# Designing a minibinder for a Desulfosporosinus lacus protein

The target is a P2 response regulator binding domain-containing protein from Desulfosporosinus lacus, possibly just one domain of it. Its binding site centers on a helix with acidic and nonpolar side chains, flanked by loops. The binder has 89 residues and meets the site with three helices.

Target sequence: MMLKQAKNMEREYCITIHFEESGEADNEKALLLLYCMMKFADIIHYYPTDLVSDKECARIIKEEGFRIQFKTRYEPYELRAFFSKKCSFDIDVGI

Starting binder: SEEEILRLLEEFREKRFRRLARESRSIEELVDAFRAYREQIESFVEEVAEEDPGFAEKVREIRRRVLERVFGASIPGVEEQEEERRRRQ

Predicted structure:
Amino acid sequence: MMLKQAKNMEREYCITIHFEESGEADNEKALLLLYCMMKFADIIHYYPTDLVSDKECARIIKEEGFRIQFKTRYEPYELRAFFSKKCSFDIDVGI
Amino acid sequence: SEEEILRLLEEFREKRFRRLARESRSIEELVDAFRAYREQIESFVEEVAEEDPGFAEKVREIRRRVLERVFGASIPGVEEQEEERRRRQ
């Protein structure tokens, strides 16, 4: 079996999500976003990590955004299309 | 996993709703707070439903379960409503 090198590369990303109407539901939005991303990405890390912390987590997300580090085979333009269609937020695509 | 996300969602919602129930000074204030929270999240849940209707329904069921658990313990009249339902059976 021959390996397809260029088509099998996974890319690592670090993004920051800023929800458009930031509020007390941001904890739940973050959890739902992680669920959607698990379908196509390997989630390495996210911050804040205690998404069930009632006031503190939502405050951090409002002030700093929700940070996610993940690996996927998809390219940046595909990720921007995904995030733009699914949720209204700004994305910093890094690495 | 899906199961872990649902568990975290239920834990978070229970903490949030118990705090709101404790801090609200009237039924009207509490209902307004829950309505505002639901409005923030429901459009996001609808976007999830476009790709996974089964999961979105589970997320909505968590809200119903947590509301019943919290209101049955926390709001004047909710326990009376449950007793009335029992008596009708």

All structures and binding effects here are predicted by computation, and none has been measured. Each step makes several changes to the incumbent, the best design so far, and is judged against it. Changes are always in the binder.

## Helix 1 and the target's acidic residues

What do Phe12Tyr and Lys15Arg do? Phe12 rests against target Asn27, Val52 and Asp54, while Lys15 grazes the last two. The pair is expected to make little difference and is not kept. Tyr12 hydrogen-bonds to the backbone of target Glu24, and Arg15 settles against target Val52. However, binder Arg16 loses its own bond to that backbone and its salt bridge to target Asp54, so gains and losses may cancel.

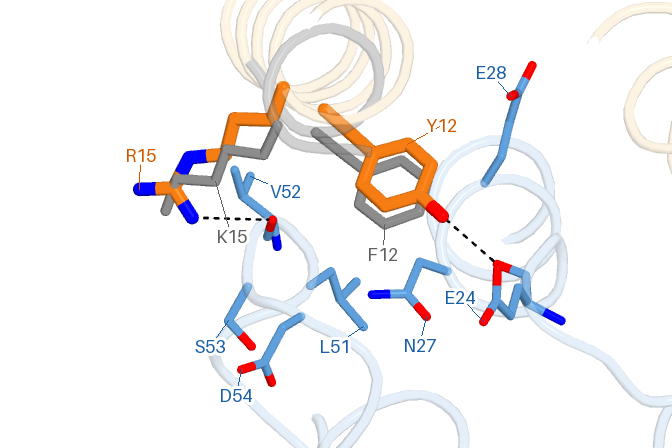
Phe12Tyr and Lys15Arg near target Glu24, Asn27 and Val52, with old side chains gray, new ones orange and target residues blue. These views use one predicted model apiece and draw its polar contacts as dashes; a bond that most other predictions lack is treated as absent in the text.

How about Leu9Phe, Arg19Lys and Tyr37Phe? Leu9 touches target Glu28 and Leu31, Arg19 forms salt bridges with target Glu24 and Asp54, and Tyr37 hydrogen-bonds to target Glu28. These are expected to hurt badly, and the incumbent stays. The variant cannot be placed reliably, so explanations are tentative, but Phe37 lacks the bonding hydroxyl and Phe9 may crowd its neighbors.

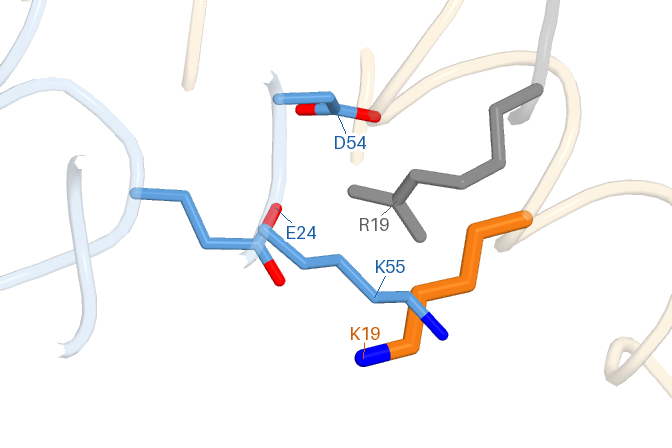
Arg19Lys, laid onto the incumbent's pose, beside target Glu24, Asp54 and Lys55.

## The nonpolar face of the target helix

What follows from Ile5Lys and Glu11Leu? Ile5 nestles among target Leu31, Tyr35 and Met38, and Glu11 lies against target Val52. This step is expected to hurt greatly and is dropped. No dependable complex emerges. Leucine should suit a valine neighbor, so suspicion falls on the charged lysine in a greasy patch.

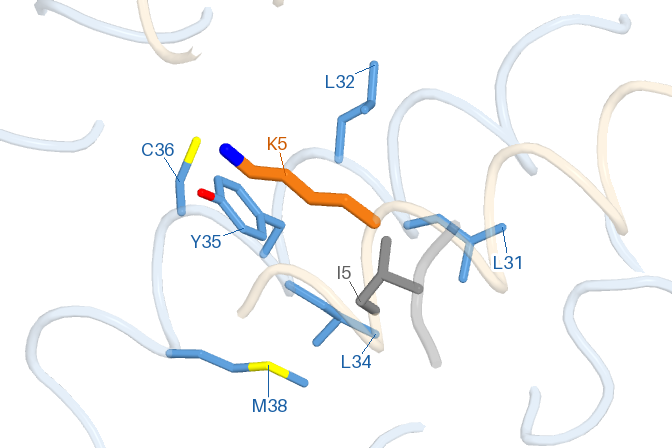
Ile5Lys, laid onto the incumbent's pose, near target Leu31, Tyr35 and Met38.

Now what of Ile5Thr, Arg13Leu and Ile41Tyr? Ile5 covers that same patch, Arg13 pairs with target Glu28, and Ile41 fits among target Ala25, Glu28, Lys29 and Leu32. The set is expected to hurt and is discarded. The new contacts are uncertain, but threonine offers less nonpolar surface, and tyrosine may be too large for the space at binder position 41.

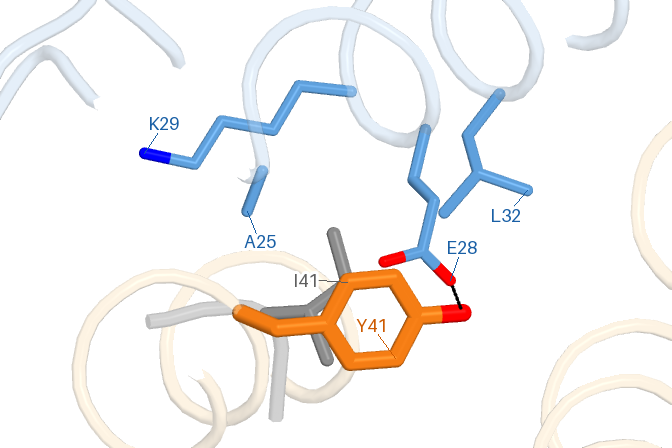
Ile41Tyr among target Ala25, Glu28, Lys29 and Leu32.

Where do Glu2Val, Tyr37Lys and Gln40Leu lead? Glu2 touches target Tyr35, Tyr37 bonds to target Glu28, and Gln40 hydrogen-bonds to the backbone of target Glu24 and Ala25. They are expected to hurt, leaving the incumbent in place. Although the binding geometry is unresolved, leucine cannot supply glutamine's side-chain hydrogen bonds, and lysine may substitute poorly for tyrosine's ring.

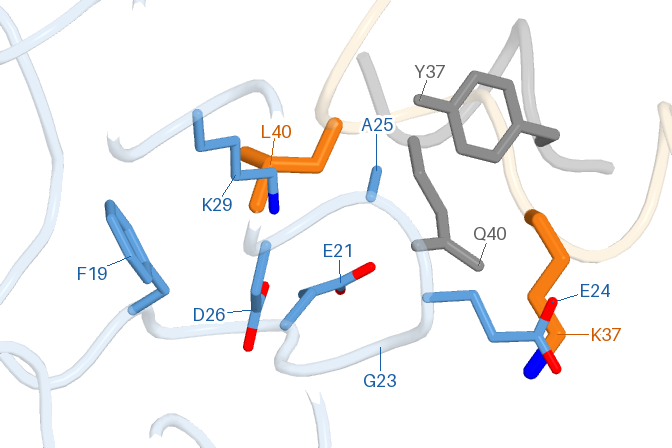
Gln40Leu and Tyr37Lys, laid onto the incumbent's pose, near target Glu24, Ala25 and Lys29.

What happens with Arg16Glu, Phe55His and Val59Gly? Arg16 forms salt bridges with target Glu24 and Asp54. On helix 3, Phe55 and Val59 cover target Leu32, with Phe55 also reaching target Tyr35. This combination is expected to hurt severely and is set aside. Its position on the target is unclear. Plausibly, Glu16 repels the two acids while histidine and glycine leave the target's leucine poorly covered.

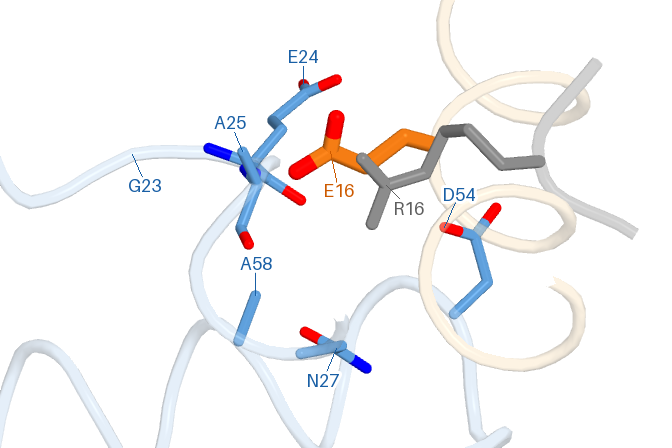
Arg16Glu, laid onto the incumbent's pose, near target Glu24, Asn27 and Asp54.

How do Leu8Gly, Ile41Val and Phe55Glu fare? Leu8 spans target Leu31 and Val52, while Ile41 and Phe55 both meet target Leu32. They are expected to hurt a great deal, and none is kept. There is no trustworthy arrangement to inspect, but all three remove nonpolar surface, and glycine tends to destabilize a helix.

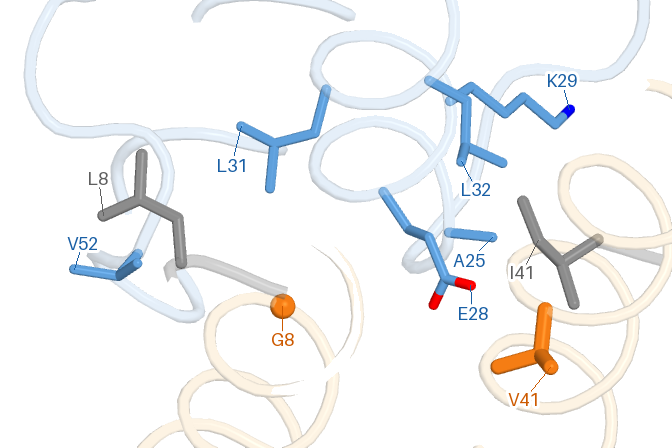
Ile41Val and Leu8Gly, laid onto the incumbent's pose, near target Leu31, Leu32 and Val52.

And Ser1Asn, Glu51Ser and Phe55Tyr? Ser1 brushes target Met38, Glu51 pairs with target Lys86, and Phe55 lies against target Leu32 and Tyr35. These too are expected to hurt badly, so the incumbent holds. The docking is uncertain. Serine gives up a charge pair, and tyrosine's hydroxyl may not fit where phenylalanine sits.

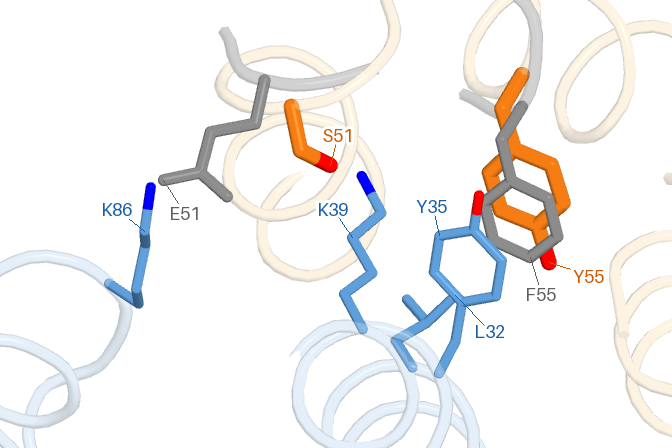
Phe55Tyr and Glu51Ser, laid onto the incumbent's pose, near target Leu32, Tyr35 and Lys86.

## Along helix 1, beside the target's loops

What comes of Leu9Asn, Arg19Phe and Phe55Glu? Leu9 and Phe55 cover target Leu31 and Leu32 respectively, and Arg19 bridges target Glu24 and Asp54. The step is expected to hurt heavily and is rejected. No clear binding mode appears, but the chemistry looks mismatched, with polar groups facing leucines and an uncharged ring facing acids.

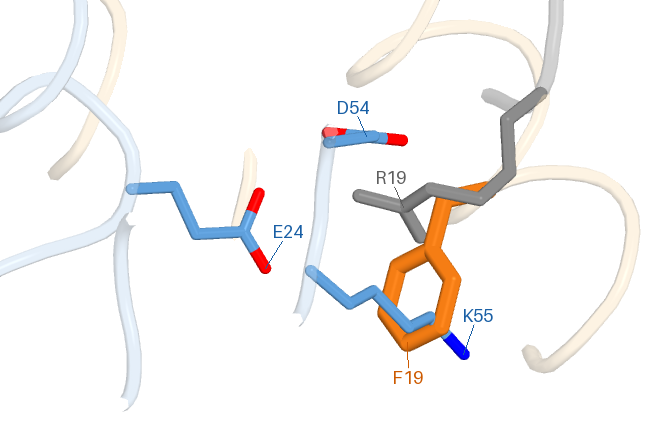
Arg19Phe, laid onto the incumbent's pose, beside target Glu24, Asp54 and Lys55.

What is the effect of Ile5Glu, Phe12Arg and Tyr37Ser? Ile5 sits by target Leu31 and Met38, Phe12 by target Asn27 and Val52, and Tyr37 by target Ala25 and Glu28. The three are expected to hurt sharply and are abandoned. With no reliable complex, we can only infer that two charges replace useful nonpolar contact and that serine is too short to reach target Glu28.

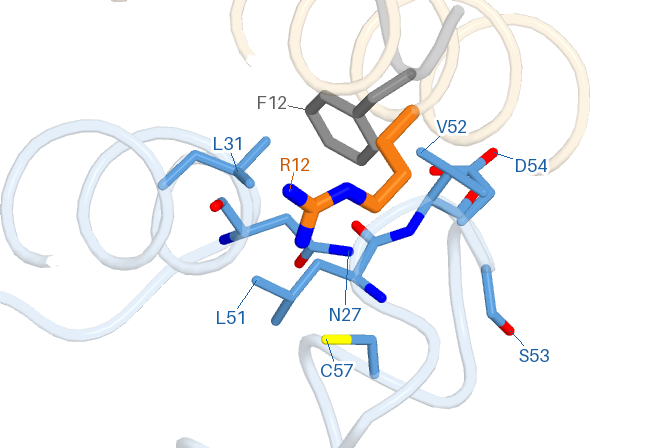
Phe12Arg, laid onto the incumbent's pose, near target Asn27, Val52 and Asp54.

How does the design respond to Glu11His and Glu23Arg? Glu11 touches target Val52, and Glu23 forms a salt bridge with target Lys55. The pair is expected to hurt greatly and goes no further. The prediction settles on no firm placement. Arg23 could turn attraction to the target's lysine into repulsion, though His11 may share the blame.

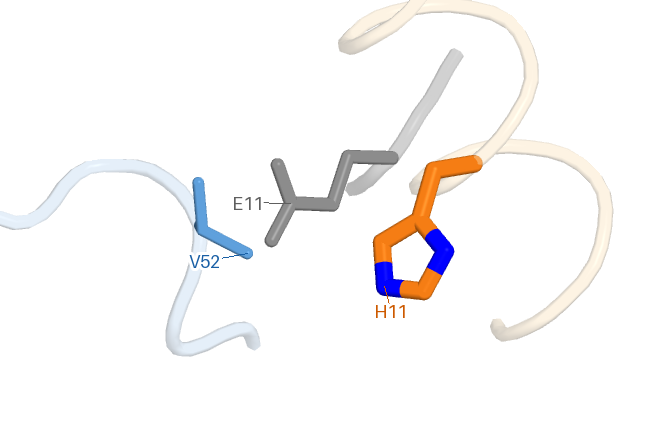
Glu11His beside target Val52.

What about Arg19Glu with Phe55Gln? Arg19 pairs with target Glu24 and Asp54 but also lies near the like-charged target Lys55. Binder Phe55 covers target Leu32. This step is expected to hurt badly, and the incumbent remains. The contacts are unresolved, but glutamate may trade one repulsion for repulsion from both acids, and glutamine is a poor partner for leucine.

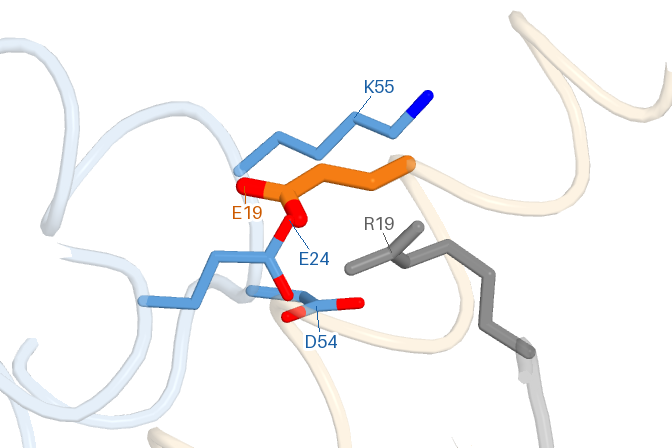
Arg19Glu, laid onto the incumbent's pose, beside target Glu24, Asp54 and Lys55.

Where do Glu2Ile and Phe55Pro take us? Both original residues touch target Tyr35, and Phe55 also meets target Leu32. The changes are expected to hurt severely and are dropped. The variant has no credible docked position. Proline removes the aromatic ring and probably disturbs the binder's third helix.

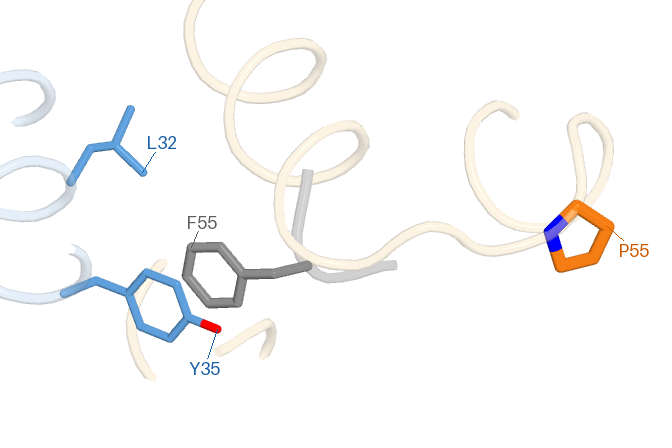
Phe55Pro, laid onto the incumbent's pose, near target Leu32 and Tyr35.

What do Ile5Tyr and Leu8Ala bring? Ile5 and Leu8 share target Leu31, extending toward target Met38 and Val52 respectively. They are expected to hurt, so neither stays. The geometry is doubtful, but a larger residue evidently need not compensate for a smaller neighbor: tyrosine may crowd one spot while alanine leaves a gap at the other.

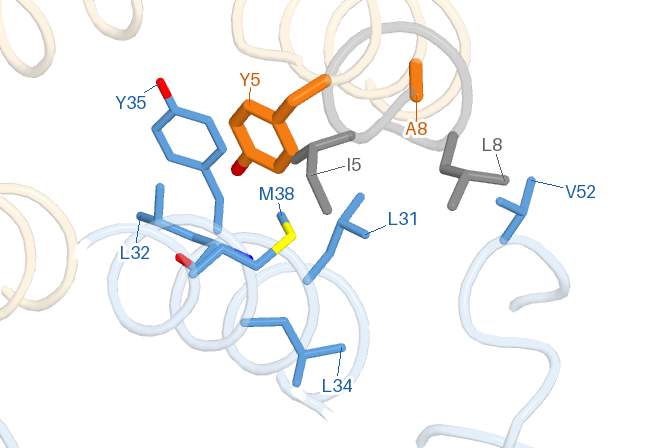
Ile5Tyr and Leu8Ala near target Leu31, Tyr35, Met38 and Val52.

What if Phe12Tyr and Lys15Arg return with Arg13Phe? Phe12 lies on target Val52, Lys15 skims it, and Arg13 forms a salt bridge with target Glu28. Together they are expected to help greatly, and this design becomes the incumbent. Tyr12 again bonds to the backbone of target Glu24, and Arg15 meets target Val52. Phe13 rests against target Glu28, which now pairs with binder Arg63. Binder Gln40 gains a backbone hydrogen bond to target Lys29, while binder Ile41 loses contact with target Leu32.

Only Arg13Phe distinguishes this design from the first step, so it makes the difference in this background, though it is untested alone. The ring probably adds close contact while Arg63 takes over the charge pairing. The earlier Arg13Leu lacked a ring and came with other changes that could have masked a benefit.

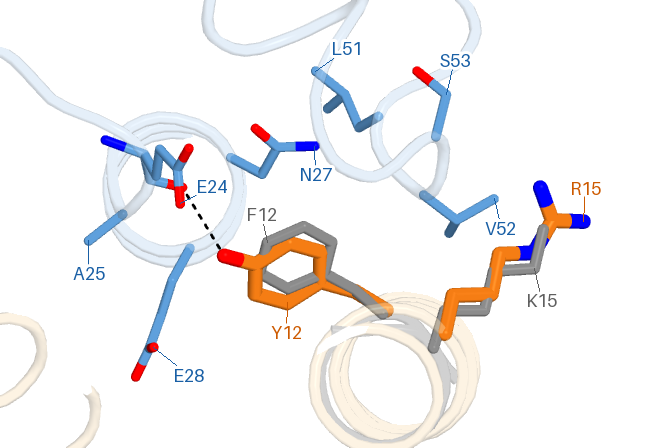
Phe12Tyr and Lys15Arg near target Glu24, Asn27, Glu28 and Val52.

## Helix 2 and the rim of the interface

How do Leu9Arg, Ile41Leu and Phe44Tyr compare with the new incumbent? Leu9 touches target Glu28 and Leu31, Ile41 meets target Ala25, Glu28 and Lys29, and Phe44 sits among target Phe19, Lys29, Leu32 and Lys86. They are expected to hurt badly and are not adopted. No convincing complex forms in the prediction. A charge beside target Leu31 and a hydroxyl in the hollow around binder Phe44 are both possible causes.

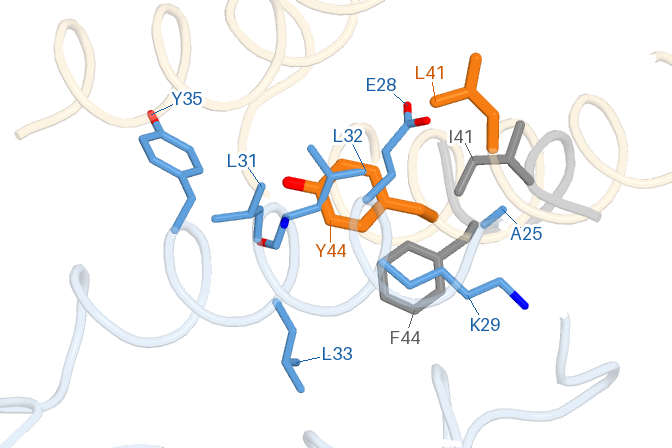
Phe44Tyr and Ile41Leu, laid onto the incumbent's pose, near target Ala25, Lys29 and Leu32.

What should we make of Glu4Arg and Glu39Lys? Glu4 has no consistent target partner, and Glu39 only grazes target Glu21. The pair is expected to help, and both changes join the incumbent. Neither gains a firm contact, and binder Arg16 loses its salt bridge to target Asp54, so the contacts do not explain the result. A more positive binder may suit the site's acidic residues at longer range.

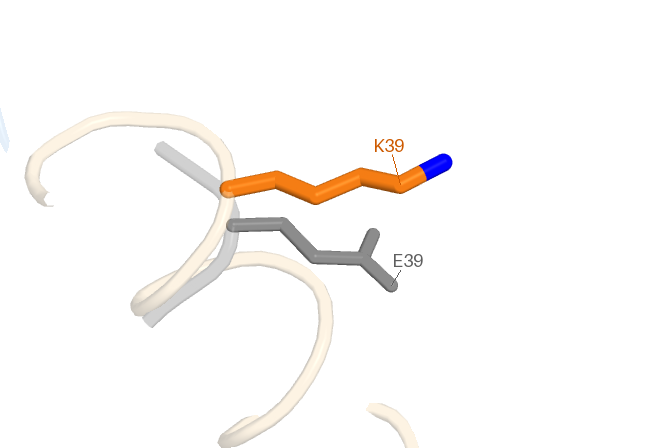
Glu39Lys, with no target residue close enough to be drawn.

What happens under Leu9Ile, Arg19Glu and Phe55Trp? Leu9 meets target Glu28 and Leu31, Arg19 bridges target Glu24 and Asp54, and Phe55 covers target Leu32 and Tyr35. This set is expected to hurt greatly and is discarded. Glu19 pairs with target Lys55 instead of the acids, while Ile9 and Trp55 contact only target Tyr35. Binder Tyr12 and Arg16 lose their bonds to the backbone of target Glu24, and binder Ile5 leaves target Leu31. Helix 1 seems to shift, making new contacts that fail to repay those losses.

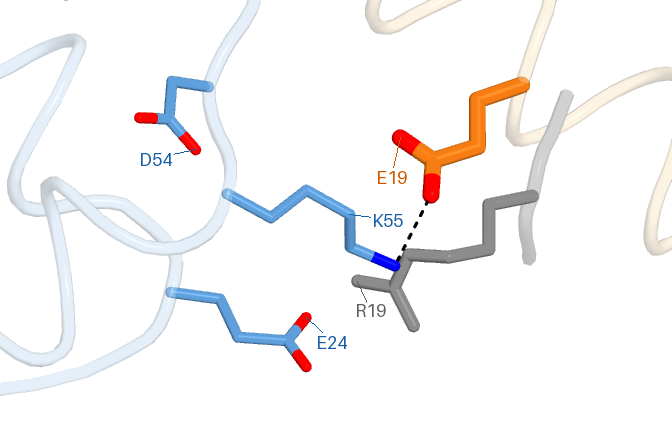
Arg19Glu beside target Glu24, Asp54 and Lys55.

And how do Ile41Leu, Glu51Tyr and Asp52Glu turn out? Ile41 touches target Ala25, Glu28 and Lys29, Glu51 pairs with target Lys86, and Asp52 hydrogen-bonds to target Tyr35 and pairs with target Lys39. They are expected to hurt severely, and the incumbent stands. Leu41 keeps the same neighbors, but Tyr51 moves to target Phe82, and Glu52 merely touches target Lys39, which now pairs with binder Glu2. Losing the loop's polar anchors is the likeliest cost.

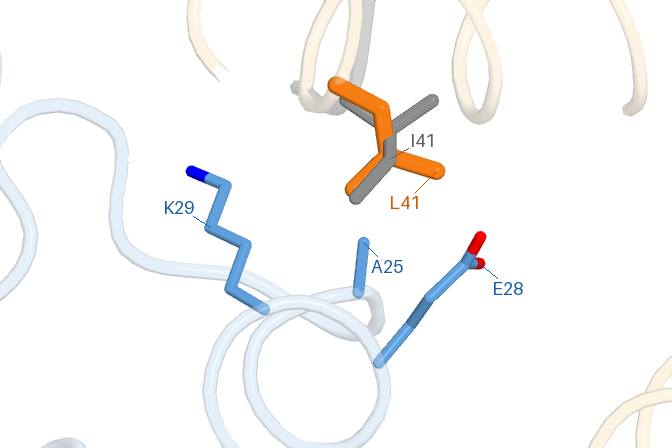
Ile41Leu beside target Ala25, Glu28 and Lys29.

## What this target wants

The best design carries Glu4Arg, Phe12Tyr, Arg13Phe, Lys15Arg and Glu39Lys. It is predicted to bind far better than the start, with a confidently modelled interface.

Final binder: SEERILRLLEEYFERRFRRLARESRSIEELVDAFRAYRKQIESFVEEVAEEDPGFAEKVREIRRRVLERVFGASIPGVEEQEEERRRRQ

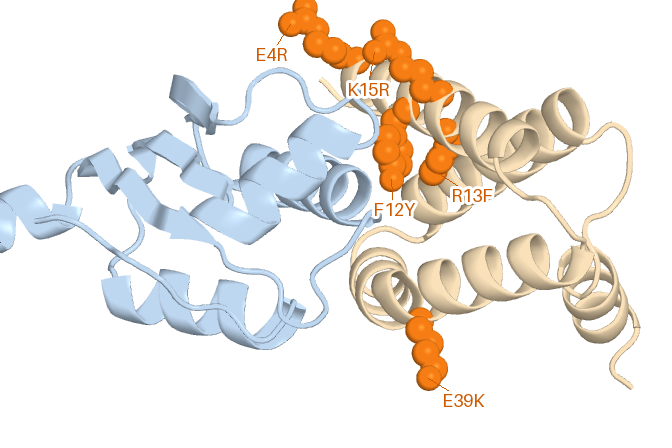
The final complex, with the target pale blue, the binder pale orange and side chains that differ from the start as orange spheres.

The predictions favor closely fitted nonpolar side chains over the target's Leu31, Leu32, Tyr35 and neighbors, supplied by binder Ile5, Leu8, Leu9, Ile41, Phe44 and Phe55. Every step that alters one of these fares worse, even with a similar residue, although accompanying changes prevent assigning individual blame.

Around target Glu24 and Glu28, they favor aromatic residues at binder positions 12 and 13, hydrogen bonds from binder Tyr12, Tyr37 and Gln40, and positive charge from binder Arg16, Arg19 and Arg63. At the other edge, binder Glu51 and Asp52 suit target Lys86 and Lys39.

The predictions argue against putting charges or gaps on the nonpolar face, glycine or proline in the contacting helices, or acids opposite target Glu24 and Asp54. They do allow trading a salt bridge for aromatic contact where another binder residue can take over the charge pair.